Design review of a minibinder against FliW

The target was the flagellar assembly protein FliW from Dethiosulfovibrio, or possibly one domain of it. The site spread over several strands and the loops and short helices around them, mixing nonpolar patches with charged side chains and exposed backbone.

Target sequence: MKKLSSSKVKDVSYDESDVFSFPKGIPGFEHLREWLIVGDEDSPVKWLHSVEEDVALPIAHPRTFFGNYDAKISKAALTDLKTENEEDLTVVVVLSIAGGDIKHSTVNLKAPILINSDKRLGMQIIALNENYDVRHPLFPSSSQDSGSD

Starting binder, 69 residues: QRVLSEDEFIEALPYFLKQGMDLEEILKIFESNPDKYLKVMLRPPPKIEVIRDLKKLGFSSKTGLRIEN

This is the structural model for those sequences.
Amino acid sequence: MKKLSSSKVKDVSYDESDVFSFPKGIPGFEHLREWLIVGDEDSPVKWLHSVEEDVALPIAHPRTFFGNYDAKISKAALTDLKTENEEDLTVVVVLSIAGGDIKHSTVNLKAPILINSDKRLGMQIIALNENYDVRHPLFPSSSQDSGSD
Amino acid sequence: QRVLSEDEFIEALPYFLKQGMDLEEILKIFESNPDKYLKVMLRPPPKIEVIRDLKKLGFSSKTGLRIEN
């Protein structure tokens, strides 16, 4: 058992079997290859937490907020994640929460993270959907108050 | 008059979602009634665990993914 060093959560212990390997890293954190998913099991929002540094990304299943979310992915992504079947994968998306200005928080619908829980693999990919955005407004009303990126 | 941090928002958001609120209702609480948010923070903290298997977390039968033809 190892202890997770974290500013986000206290008293978390894990072992190597809990770790997800990201062989290609995560864009912006390419040097961090070993990650945990940490949170309340009943919560739709969790932390994707590095085991190497105090770095954590808030993640959620995209259909928690966007009921029609359906990322189109290549067969190459399945091969990279060591499966032949997309049903073996879970999709999550990274939230960007604007502290002090919560209404302008965004979600990256364009670059979901795919997790193979059985193989202990993760990868952030670019969805093929033309209309998905990297900074999609989390709060629909705010889209009328701000420009899109 | 209290300003919420990212960590505070992330910690409280699941409580409101479990109550069946949509995101716009939650935003109204944060903008107009921060005392309701503070009431959530007085509850016992969530049970933080390592999640080993995301498939078992009760997502619908749909994955949210499809393969290009």
């Amino acid at each position: 058992m190892k202890k997770l060093s974290s500013s986000k959560v206290k008293d978390v212990s894990y072992d190597e079997s809990d770790v997800f390997s990201f062989p290609k890293g995560i864009p912006g954190f390419e040097h961090l290859r070993e990650w945990l998913i940490v949170g309340d099991e009943d919560s739709p929002v969790k932390w994707l937490h590095s085991v190497e540094e105090d770095v954590a990304l808030p993640i959620a299943h995209p259909r928690t907020f966007f009921g029609n979310y359906d990322a189109k992915i290549s067969k190459a992504a399945l091969t990279d994640l060591k499966t032949e079947n997309e049903e073996d994968l879970t999709v999550v998306v990274v939230l960007s929460i604007a502290g002090g200005d919560i209404k302008h928080s965004t979600v990256n619908l364009k670059a979901p993270i795919l997790i193979n829980s059985d193989k202990r693999l993760g990868m952030q990919i670019i969805a093929l959907n033309e209309n998905y955005d990297v900074r999609h407004p989390l709060f629909p009303s705010s889209s009328q108050d701000s420009g899109s990126d | 008059q209290r300003v919420l941090s990212e960590d505070e928002f992330i910690e409280a958001l699941p409580y409101f979602l479990k109550q069946g609120m949509d995101l716009e209702e939650i935003l109204k609480i944060f903008e107009s009634n921060p005392d309701k948010y503070l009431k959530v923070m007085l509850r016992p903290p969530p049970k933080i665990e390592v999640i080993r298997d995301l498939k078992k977390l009760g997502f619908s039968s749909k994955t949210g993914l499809r393969i290009e033809n």

Every structure and outcome here reflects a computed view of the interface, and none was measured in a laboratory.

1. Arg66→Trp changed a binder strand residue that formed a salt bridge with target Asp70 and lay near the like charge of target Lys72. The predicted interface was plausibly as stable as before, and the starting design remained the running best. Tryptophan still touched both residues and kept the backbone hydrogen bonds to target Ala71 and Ile73. Losing an attraction and a repulsion together may have evened out.

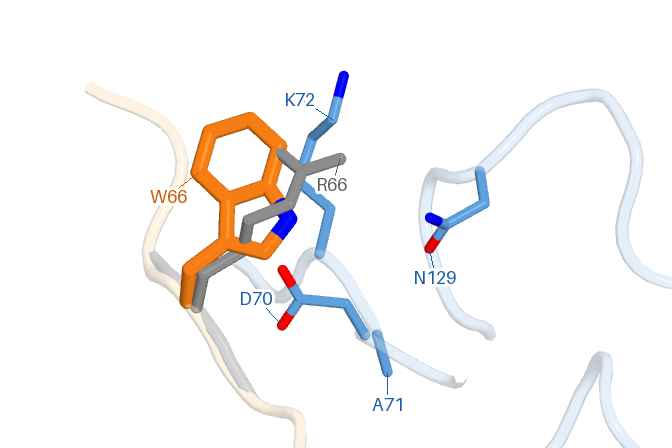
Arg66→Trp, with the old side chain gray, the new one orange and target Asp70, Ala71, Lys72 and Asn129 blue. In every panel, a dashed line is a polar contact in that particular model; the text counts only contacts that most of the models share.

2. Leu57→Thr altered a binder loop residue resting against target Glu41 and Lys46. The target was predicted to be bound better than by the running best, and the change was carried forward. Threonine touched only Lys46, while binder Leu54 and Phe59 gained contact with that lysine and Phe59 also reached target Pro44. A smaller, more polar residue may have suited this charged spot and let its neighbours settle closer.

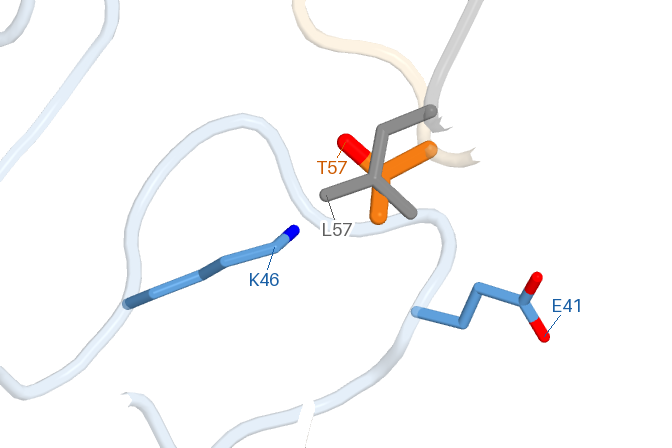
Leu57→Thr beside target Glu41 and Lys46.

3. Leu65→Ile moved the branch point of a binder strand side chain lying against target Ile73, Val91 and Leu114. In short, the prediction was likely no change, and leucine stayed. Isoleucine met target Glu86, Leu89 and Val91, and the backbone hydrogen bond to target Asp70 disappeared. This largely nonpolar patch seemed able to accommodate either shape.

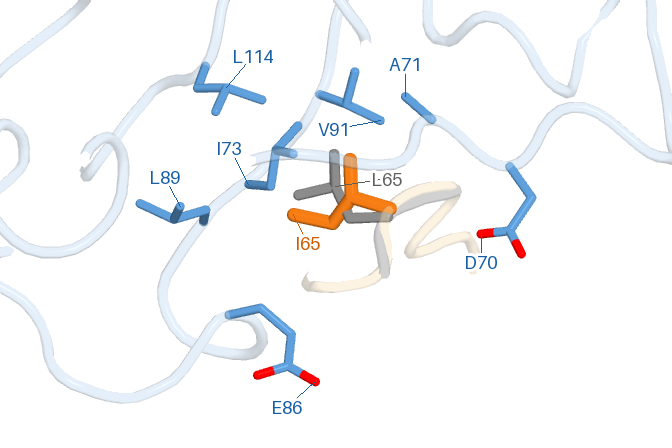
Leu65→Ile among target Ile73, Glu86, Leu89, Val91 and Leu114.

4. Phe9→Asn + Ile10→Thr + Leu65→Ile combined that strand change with two in the binder's first helix. Phe9 had touched target Ile97, Ile102, Leu138 and Phe139, and Ile10 target Val45, Trp47, Pro58 and Ile97. As modelled, the combination probably impaired binding severely, and it was dropped. Asn9 hydrogen-bonded to the backbone of target Ala98, Thr10 kept only Trp47 and Ile97, and binder Glu6 lost its contacts. Since Ile65 alone had been neutral, reduced nonpolar contact along the helix was a plausible cause, though neither helix change was isolated.

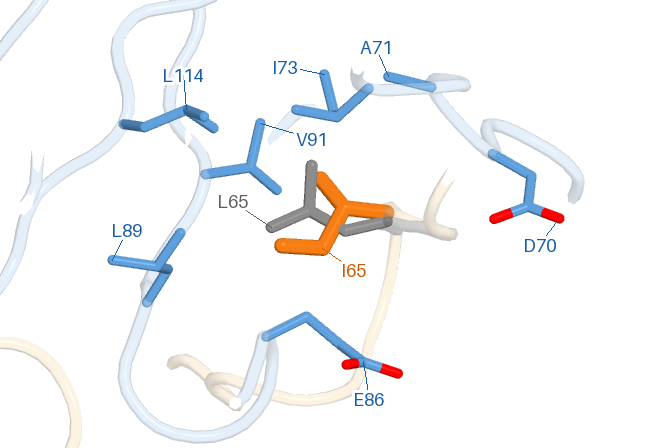
Leu65→Ile with target Asp70, Ile73, Leu89 and Val91.

5. Glu24→Lys + Thr57→Ser + Phe59→Leu altered the binder's second helix and long loop. Glu24 had touched target Pro140 and hydrogen-bonded to Ser141, Thr57 had met target Lys46, and Phe59 had nestled among target Pro44, Lys46, Ala60, His61, Thr90 and Val92. The computed interface was plausibly less stable, so the running best stood. Lys24 and Ser57 only grazed the target, and Leu59 lost Pro44 and Thr90. Contact thinned at all three positions, and any of them could have contributed.

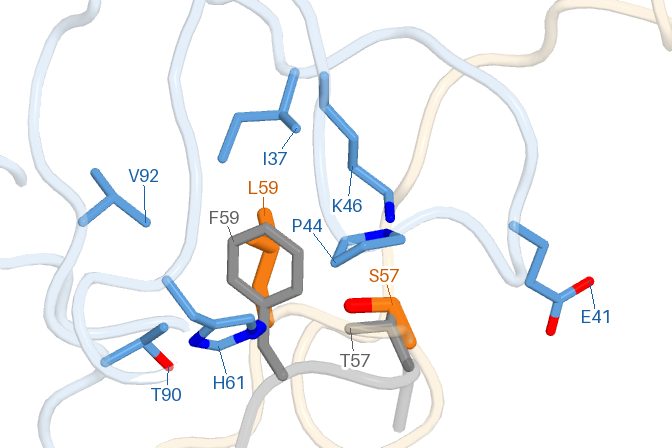
Phe59→Leu and Thr57→Ser near target Glu41, Pro44, Lys46 and His61.

6. Glu24→Tyr + Arg52→Glu + Phe59→Leu revisited two of those positions and changed binder loop residue Arg52, which hydrogen-bonded to target Ser17 and paired with target Asp18. The target was expected to be bound far worse than by the running best, and nothing was kept. Tyr24 and Leu59 made only glancing contact, while Glu52 put a negative charge beside Asp18. That repulsion may have compounded the loss of packing.

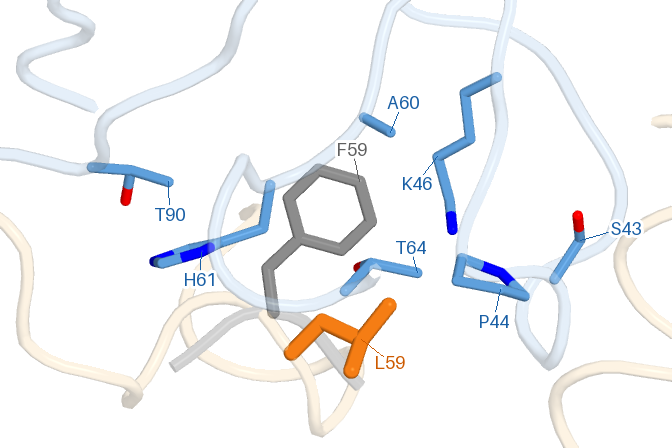
Phe59→Leu beside target Pro44, Lys46, Ala60 and His61.

7. Glu6→Phe + Glu24→His + Phe59→Glu again changed the binder residues facing target Ser141 and His61, along with Glu6 in the first helix, which paired with target Lys8 and touched Trp47 and Ile97. The prediction came down to likely worse binding, and the variant was set aside. Phe6 lay against target Pro58, Leu95, Ser96 and Ile97, but His24 had no lasting contact and Glu59 retained only His61. A carboxylate was presumably a poor substitute for a ring in that partly nonpolar pocket, although its share was not isolated.

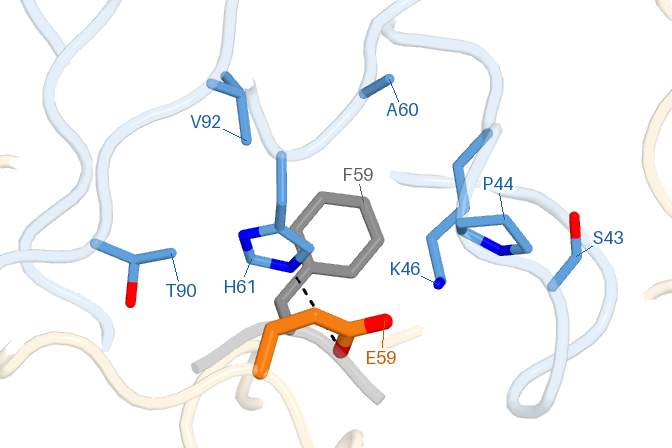
Phe59→Glu among target Pro44, Lys46, His61 and Val92.

8. Leu54→Gly removed a binder loop side chain that touched target Ile37, Lys46, Thr90 and Ile115. By the prediction, this probably impaired binding, and leucine was retained. Glycine preserved only the backbone hydrogen bond to target Ser117, and binder Lys55 lost its salt bridge to target Asp118. The leucine likely anchored the loop, whereas glycine left a nonpolar patch uncovered and added flexibility.

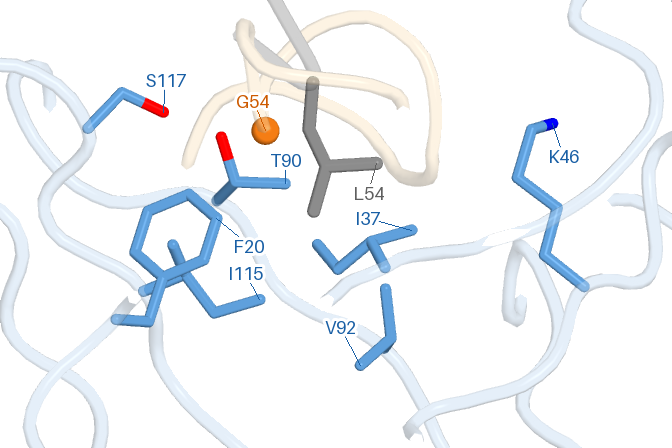
Leu54→Gly with target Ile37, Lys46, Thr90, Ile115 and Ser117.

9. Glu6→Leu + Leu23→Met + Lys47→Arg spanned both binder helices and the loop. Glu6 had paired with target Lys8, Leu23 had touched target Phe65, Leu138 and Phe139, and Lys47 had shared a backbone hydrogen bond with target Asp40. The modelled interface was plausibly less stable, and the changes were discarded. Leu6 gained target Pro58 but gave up the salt bridge, Met23 lost Leu138, and Arg47 still bonded to Asp40. A looser fit by flexible methionine was one possible explanation among several.

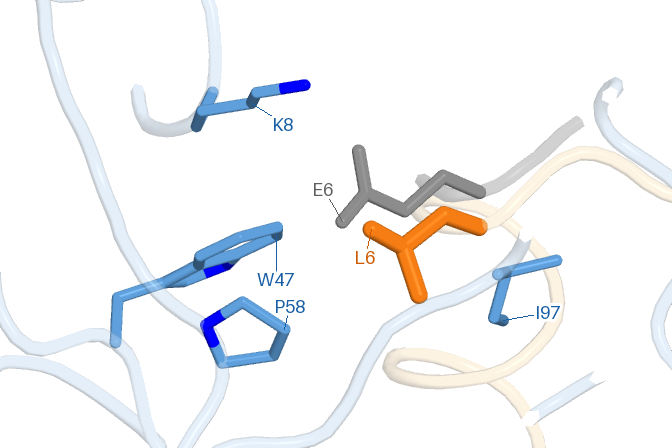
Glu6→Leu near target Lys8, Trp47, Pro58 and Ile97.

10. Arg52→Thr shortened the binder side chain that engaged target Ser17 and Asp18. The target was predicted to be bound about as well as by the running best, which kept arginine. Threonine touched Asp18 and preserved a backbone hydrogen bond to target Arg120. The salt bridge therefore appeared dispensable, at least when its replacement was uncharged.

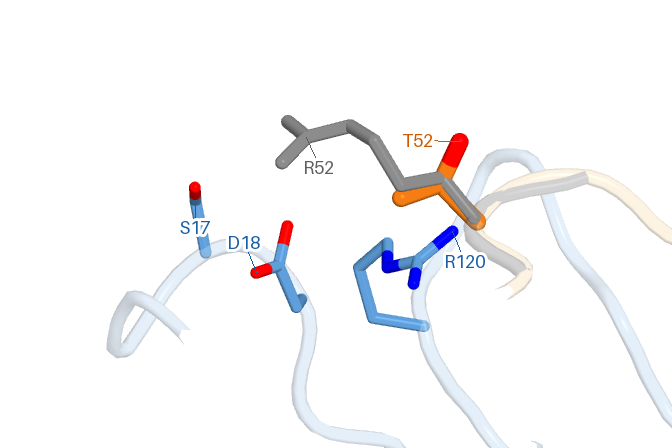
Arg52→Thr beside target Ser17, Asp18 and Arg120.

11. Pro14→Ala + Thr63→Glu + Ile67→Val changed the binder's first helix, loop and strand. Pro14 had rested on target Ser43, Pro44 and Val45, Thr63 on target Arg63, and Ile67 on target Ile73, Lys75, Leu78 and Glu86. In brief, the prediction was likely better binding, and this became the running best. Glu63 formed a salt bridge with target Arg63 and a backbone hydrogen bond to target His61. Val67 kept the same partners, and Ala14 kept Pro44 and Val45. The new charge pair may have helped, as may alanine's greater preference for a helix, but their effects could not be separated.

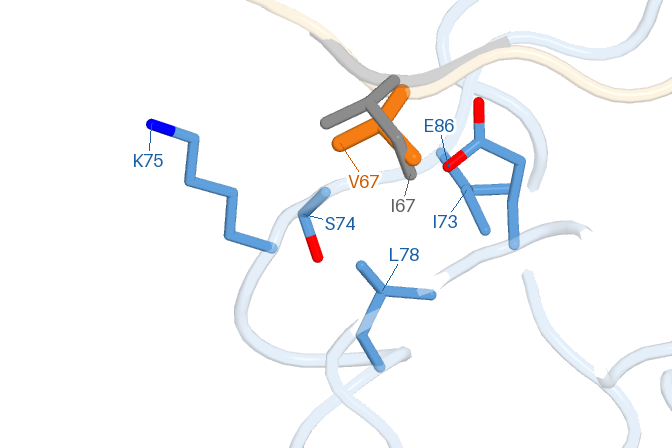
Ile67→Val among target Ile73, Lys75, Leu78 and Glu86.

12. Phe30→Glu + Lys55→Glu + Leu65→Ile replaced a second-helix contact with target Ile102, a loop salt bridge to target Asp118, and the strand leucine beside target Ile73, Glu86, Leu89 and Leu114. As computed, the set probably impaired binding, and it was not adopted. Glu30 still touched Ile102, Glu55 hydrogen-bonded to target Ser117, and Ile65 stayed on its patch. Reversing the charge near Asp118 may have been costly, but binder Glu6 also lost contacts, and the cause remained uncertain.

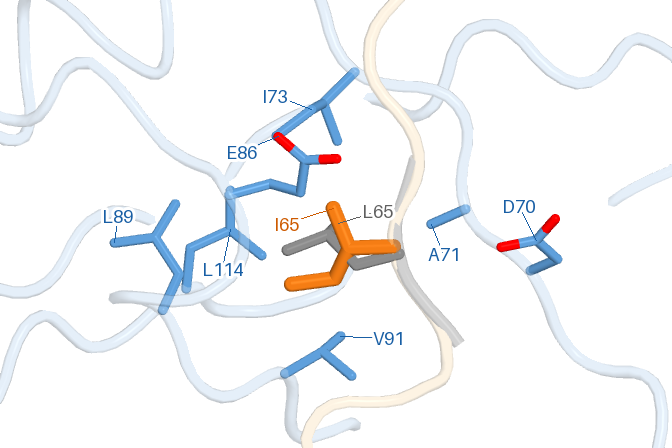
Leu65→Ile against target Ile73, Leu89, Val91 and Leu114.

13. Leu23→Tyr + Leu27→Met + Glu49→Gln changed two second-helix leucines that together covered target Phe65, Lys103, Leu138 and Phe139, plus a loop acid near target Glu41. The predicted interface was plausibly much less stable, leaving the running best in place. Tyr23 hydrogen-bonded to the Leu138 backbone but lost Phe139, Met27 lost Lys103, and Gln49 hydrogen-bonded to Glu41. Binder Ala14 also came away from target Pro44 and Val45. Disturbed seating of the helices may have outweighed the new hydrogen bonds.

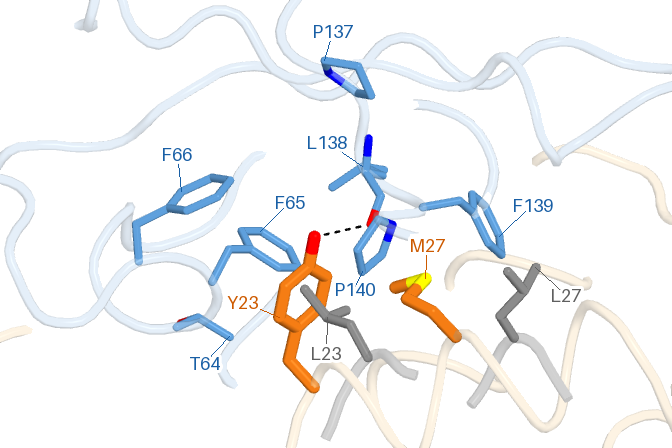
Leu23→Tyr and Leu27→Met near target Phe65, Leu138 and Phe139.

14. Ser61→Lys lengthened a binder loop residue with no persistent target contact. The target was expected to be bound as well as by the running best, and serine stayed. Lysine found no regular partner either, although neighbouring binder Lys62 reached target His61 and Thr64. The position probably lay outside the working interface.

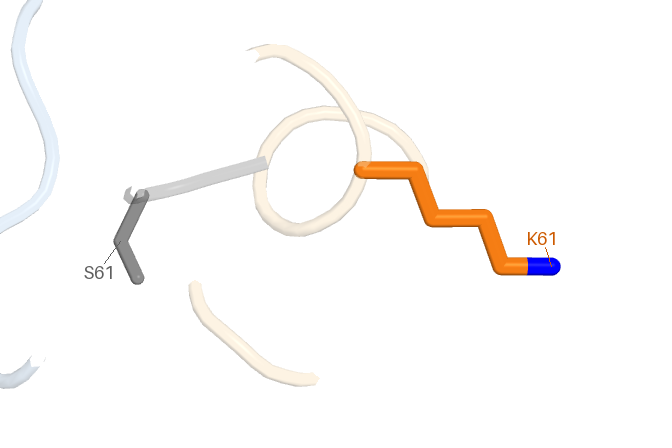
Ser61→Lys, with the old binder laid onto the new pose and no target residue near enough to draw.

15. Ile51→Leu altered a binder loop residue touching target Ile37, Glu41 and Lys46. The prediction amounted to likely no change, so isoleucine remained. Leucine kept all those partners and the backbone hydrogen bond with Ile37, suggesting that size and nonpolar character mattered more than branching.

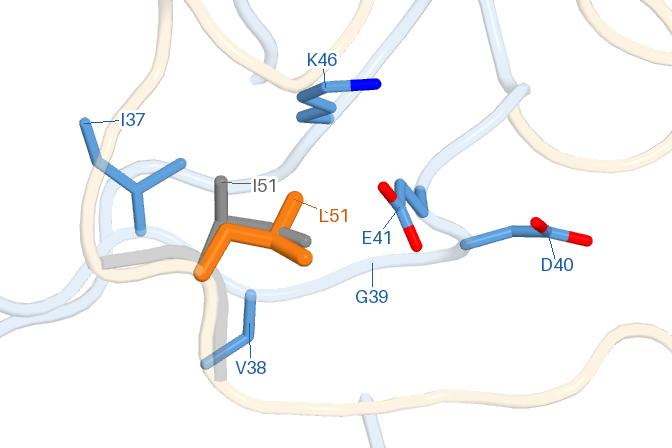
Ile51→Leu beside target Ile37, Glu41 and Lys46.

16. Asp7→Thr + Phe30→Leu + Val50→Leu replaced a first-helix salt bridge to target Lys8, the contact with target Ile102, and a loop contact with target Asp18. As modelled, this probably made no difference to binding, and it was not carried forward. Thr7 merely brushed target Lys8 and Trp47, Leu30 kept Ile102, and Leu50 additionally reached target Val12, Tyr14 and Leu36. Extra nonpolar contact may have offset the lost charge pair, or neither may have mattered much.

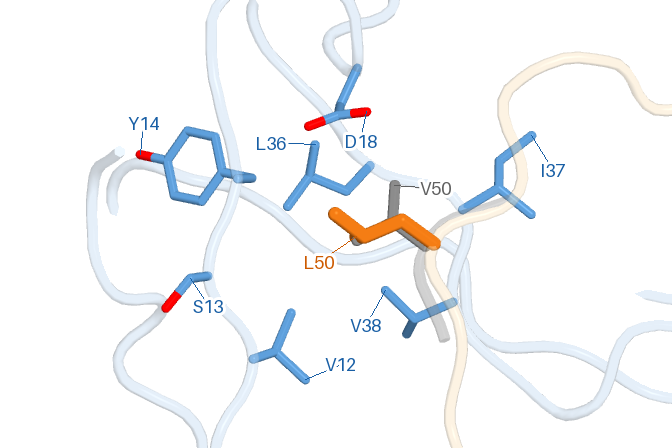
Val50→Leu among target Val12, Tyr14, Asp18 and Leu36.

17. Phe9→Asn + Phe30→Glu + Glu49→Val changed both binder helices and the loop. Phe9 had touched target Ile97, Ile102 and Phe139, Phe30 had also met Ile102, and Glu49 had sat near the like charge of target Glu41. The computed interface was plausibly more stable, and the variant became the running best. Asn9 hydrogen-bonded to the backbone of target Ala98 and Gly100, while binder Leu4 bonded to Gly100 and binder Leu13 reached Ile97. Val49 removed the repulsion and kept its backbone bond to target Gly39. Together these gains may have outweighed placing Glu30 near target Asp101 and losing the contacts of binder Glu6. Unlike variant 4, this one paired Asn9 with an intact Ile10.

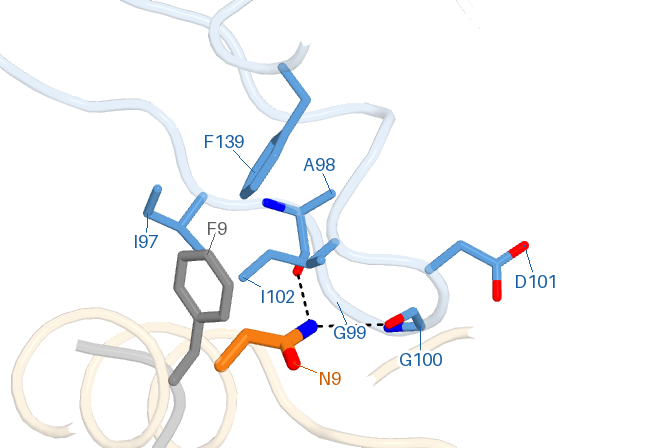
Phe9→Asn near target Ile97, Ala98, Gly100 and Ile102.

18. Leu65→Ile returned to the binder strand, where leucine now touched target Leu89, Val91 and Leu114. The target was predicted to be bound about as well as by the running best, which was unchanged. Isoleucine exchanged Leu114 for target Glu86 and lost the backbone bond to target Asp70, again suggesting a patch tolerant of either isomer.

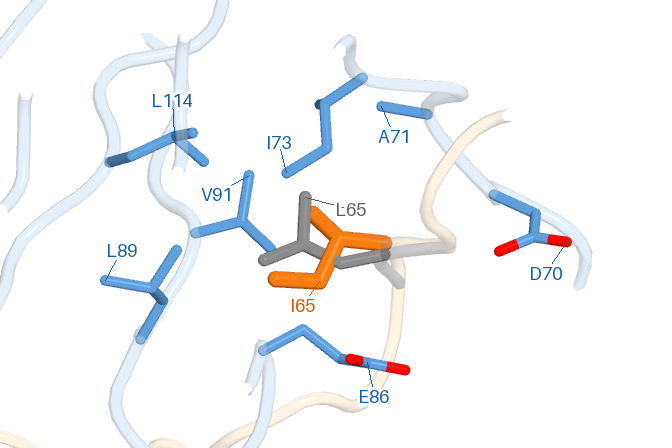
Leu65→Ile beside target Asp70, Glu86, Leu89, Val91 and Leu114.

The overall best was variant 17, carrying Phe9→Asn + Pro14→Ala + Phe30→Glu + Glu49→Val + Leu57→Thr + Thr63→Glu + Ile67→Val. It was predicted to bind far better than the starting design, and its interface was modelled with confidence.

Final sequence: QRVLSEDENIEALAYFLKQGMDLEEILKIEESNPDKYLKVMLRPPPKIVVIRDLKKTGFSSKEGLRVEN

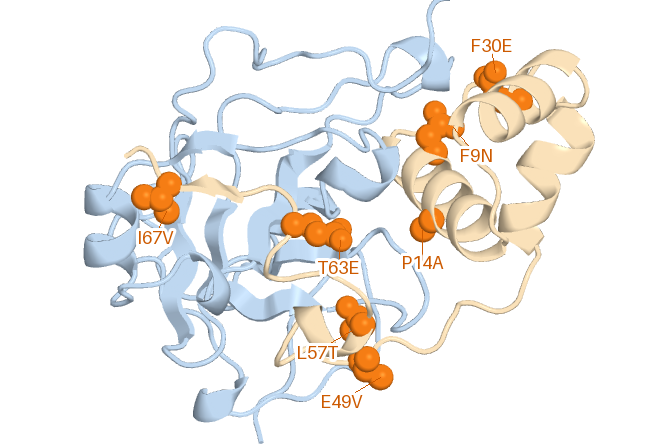
The whole final complex, with the target pale blue, the binder pale orange and side chains that differ from the start as orange spheres.

The predictions favored a binder that laid its backbone along the target, with positions 49 and 51 hydrogen-bonded to target Gly39 and Ile37, and positions 64, 66 and 68 to target Ala71 and Ile73. Nonpolar side chains appeared to anchor the interface. Single changes supported leucine over glycine at binder position 54, and the smaller, polar threonine over leucine at 57. Combined changes suggested keeping the ring of binder Phe59 and the aliphatic Ile10, Leu23 and Leu27. Binder positions 51 and 65 accepted leucine or isoleucine, while 52 tolerated threonine, 61 lysine and 66 tryptophan.

Within groups of changes, the predictions also favored a binder with asparagine at 9 facing target backbone, alanine at 14, valine at 49 and an acid at 63 opposite target Arg63. Binder Glu30 and Val67 may simply have been tolerated. The features to avoid were a stripped anchor at 54 and, on the less certain evidence of combined changes, smaller side chains at 10 or 59, tyrosine or methionine at 23, and acids at 52 or 55 near target Asp18 and Asp118.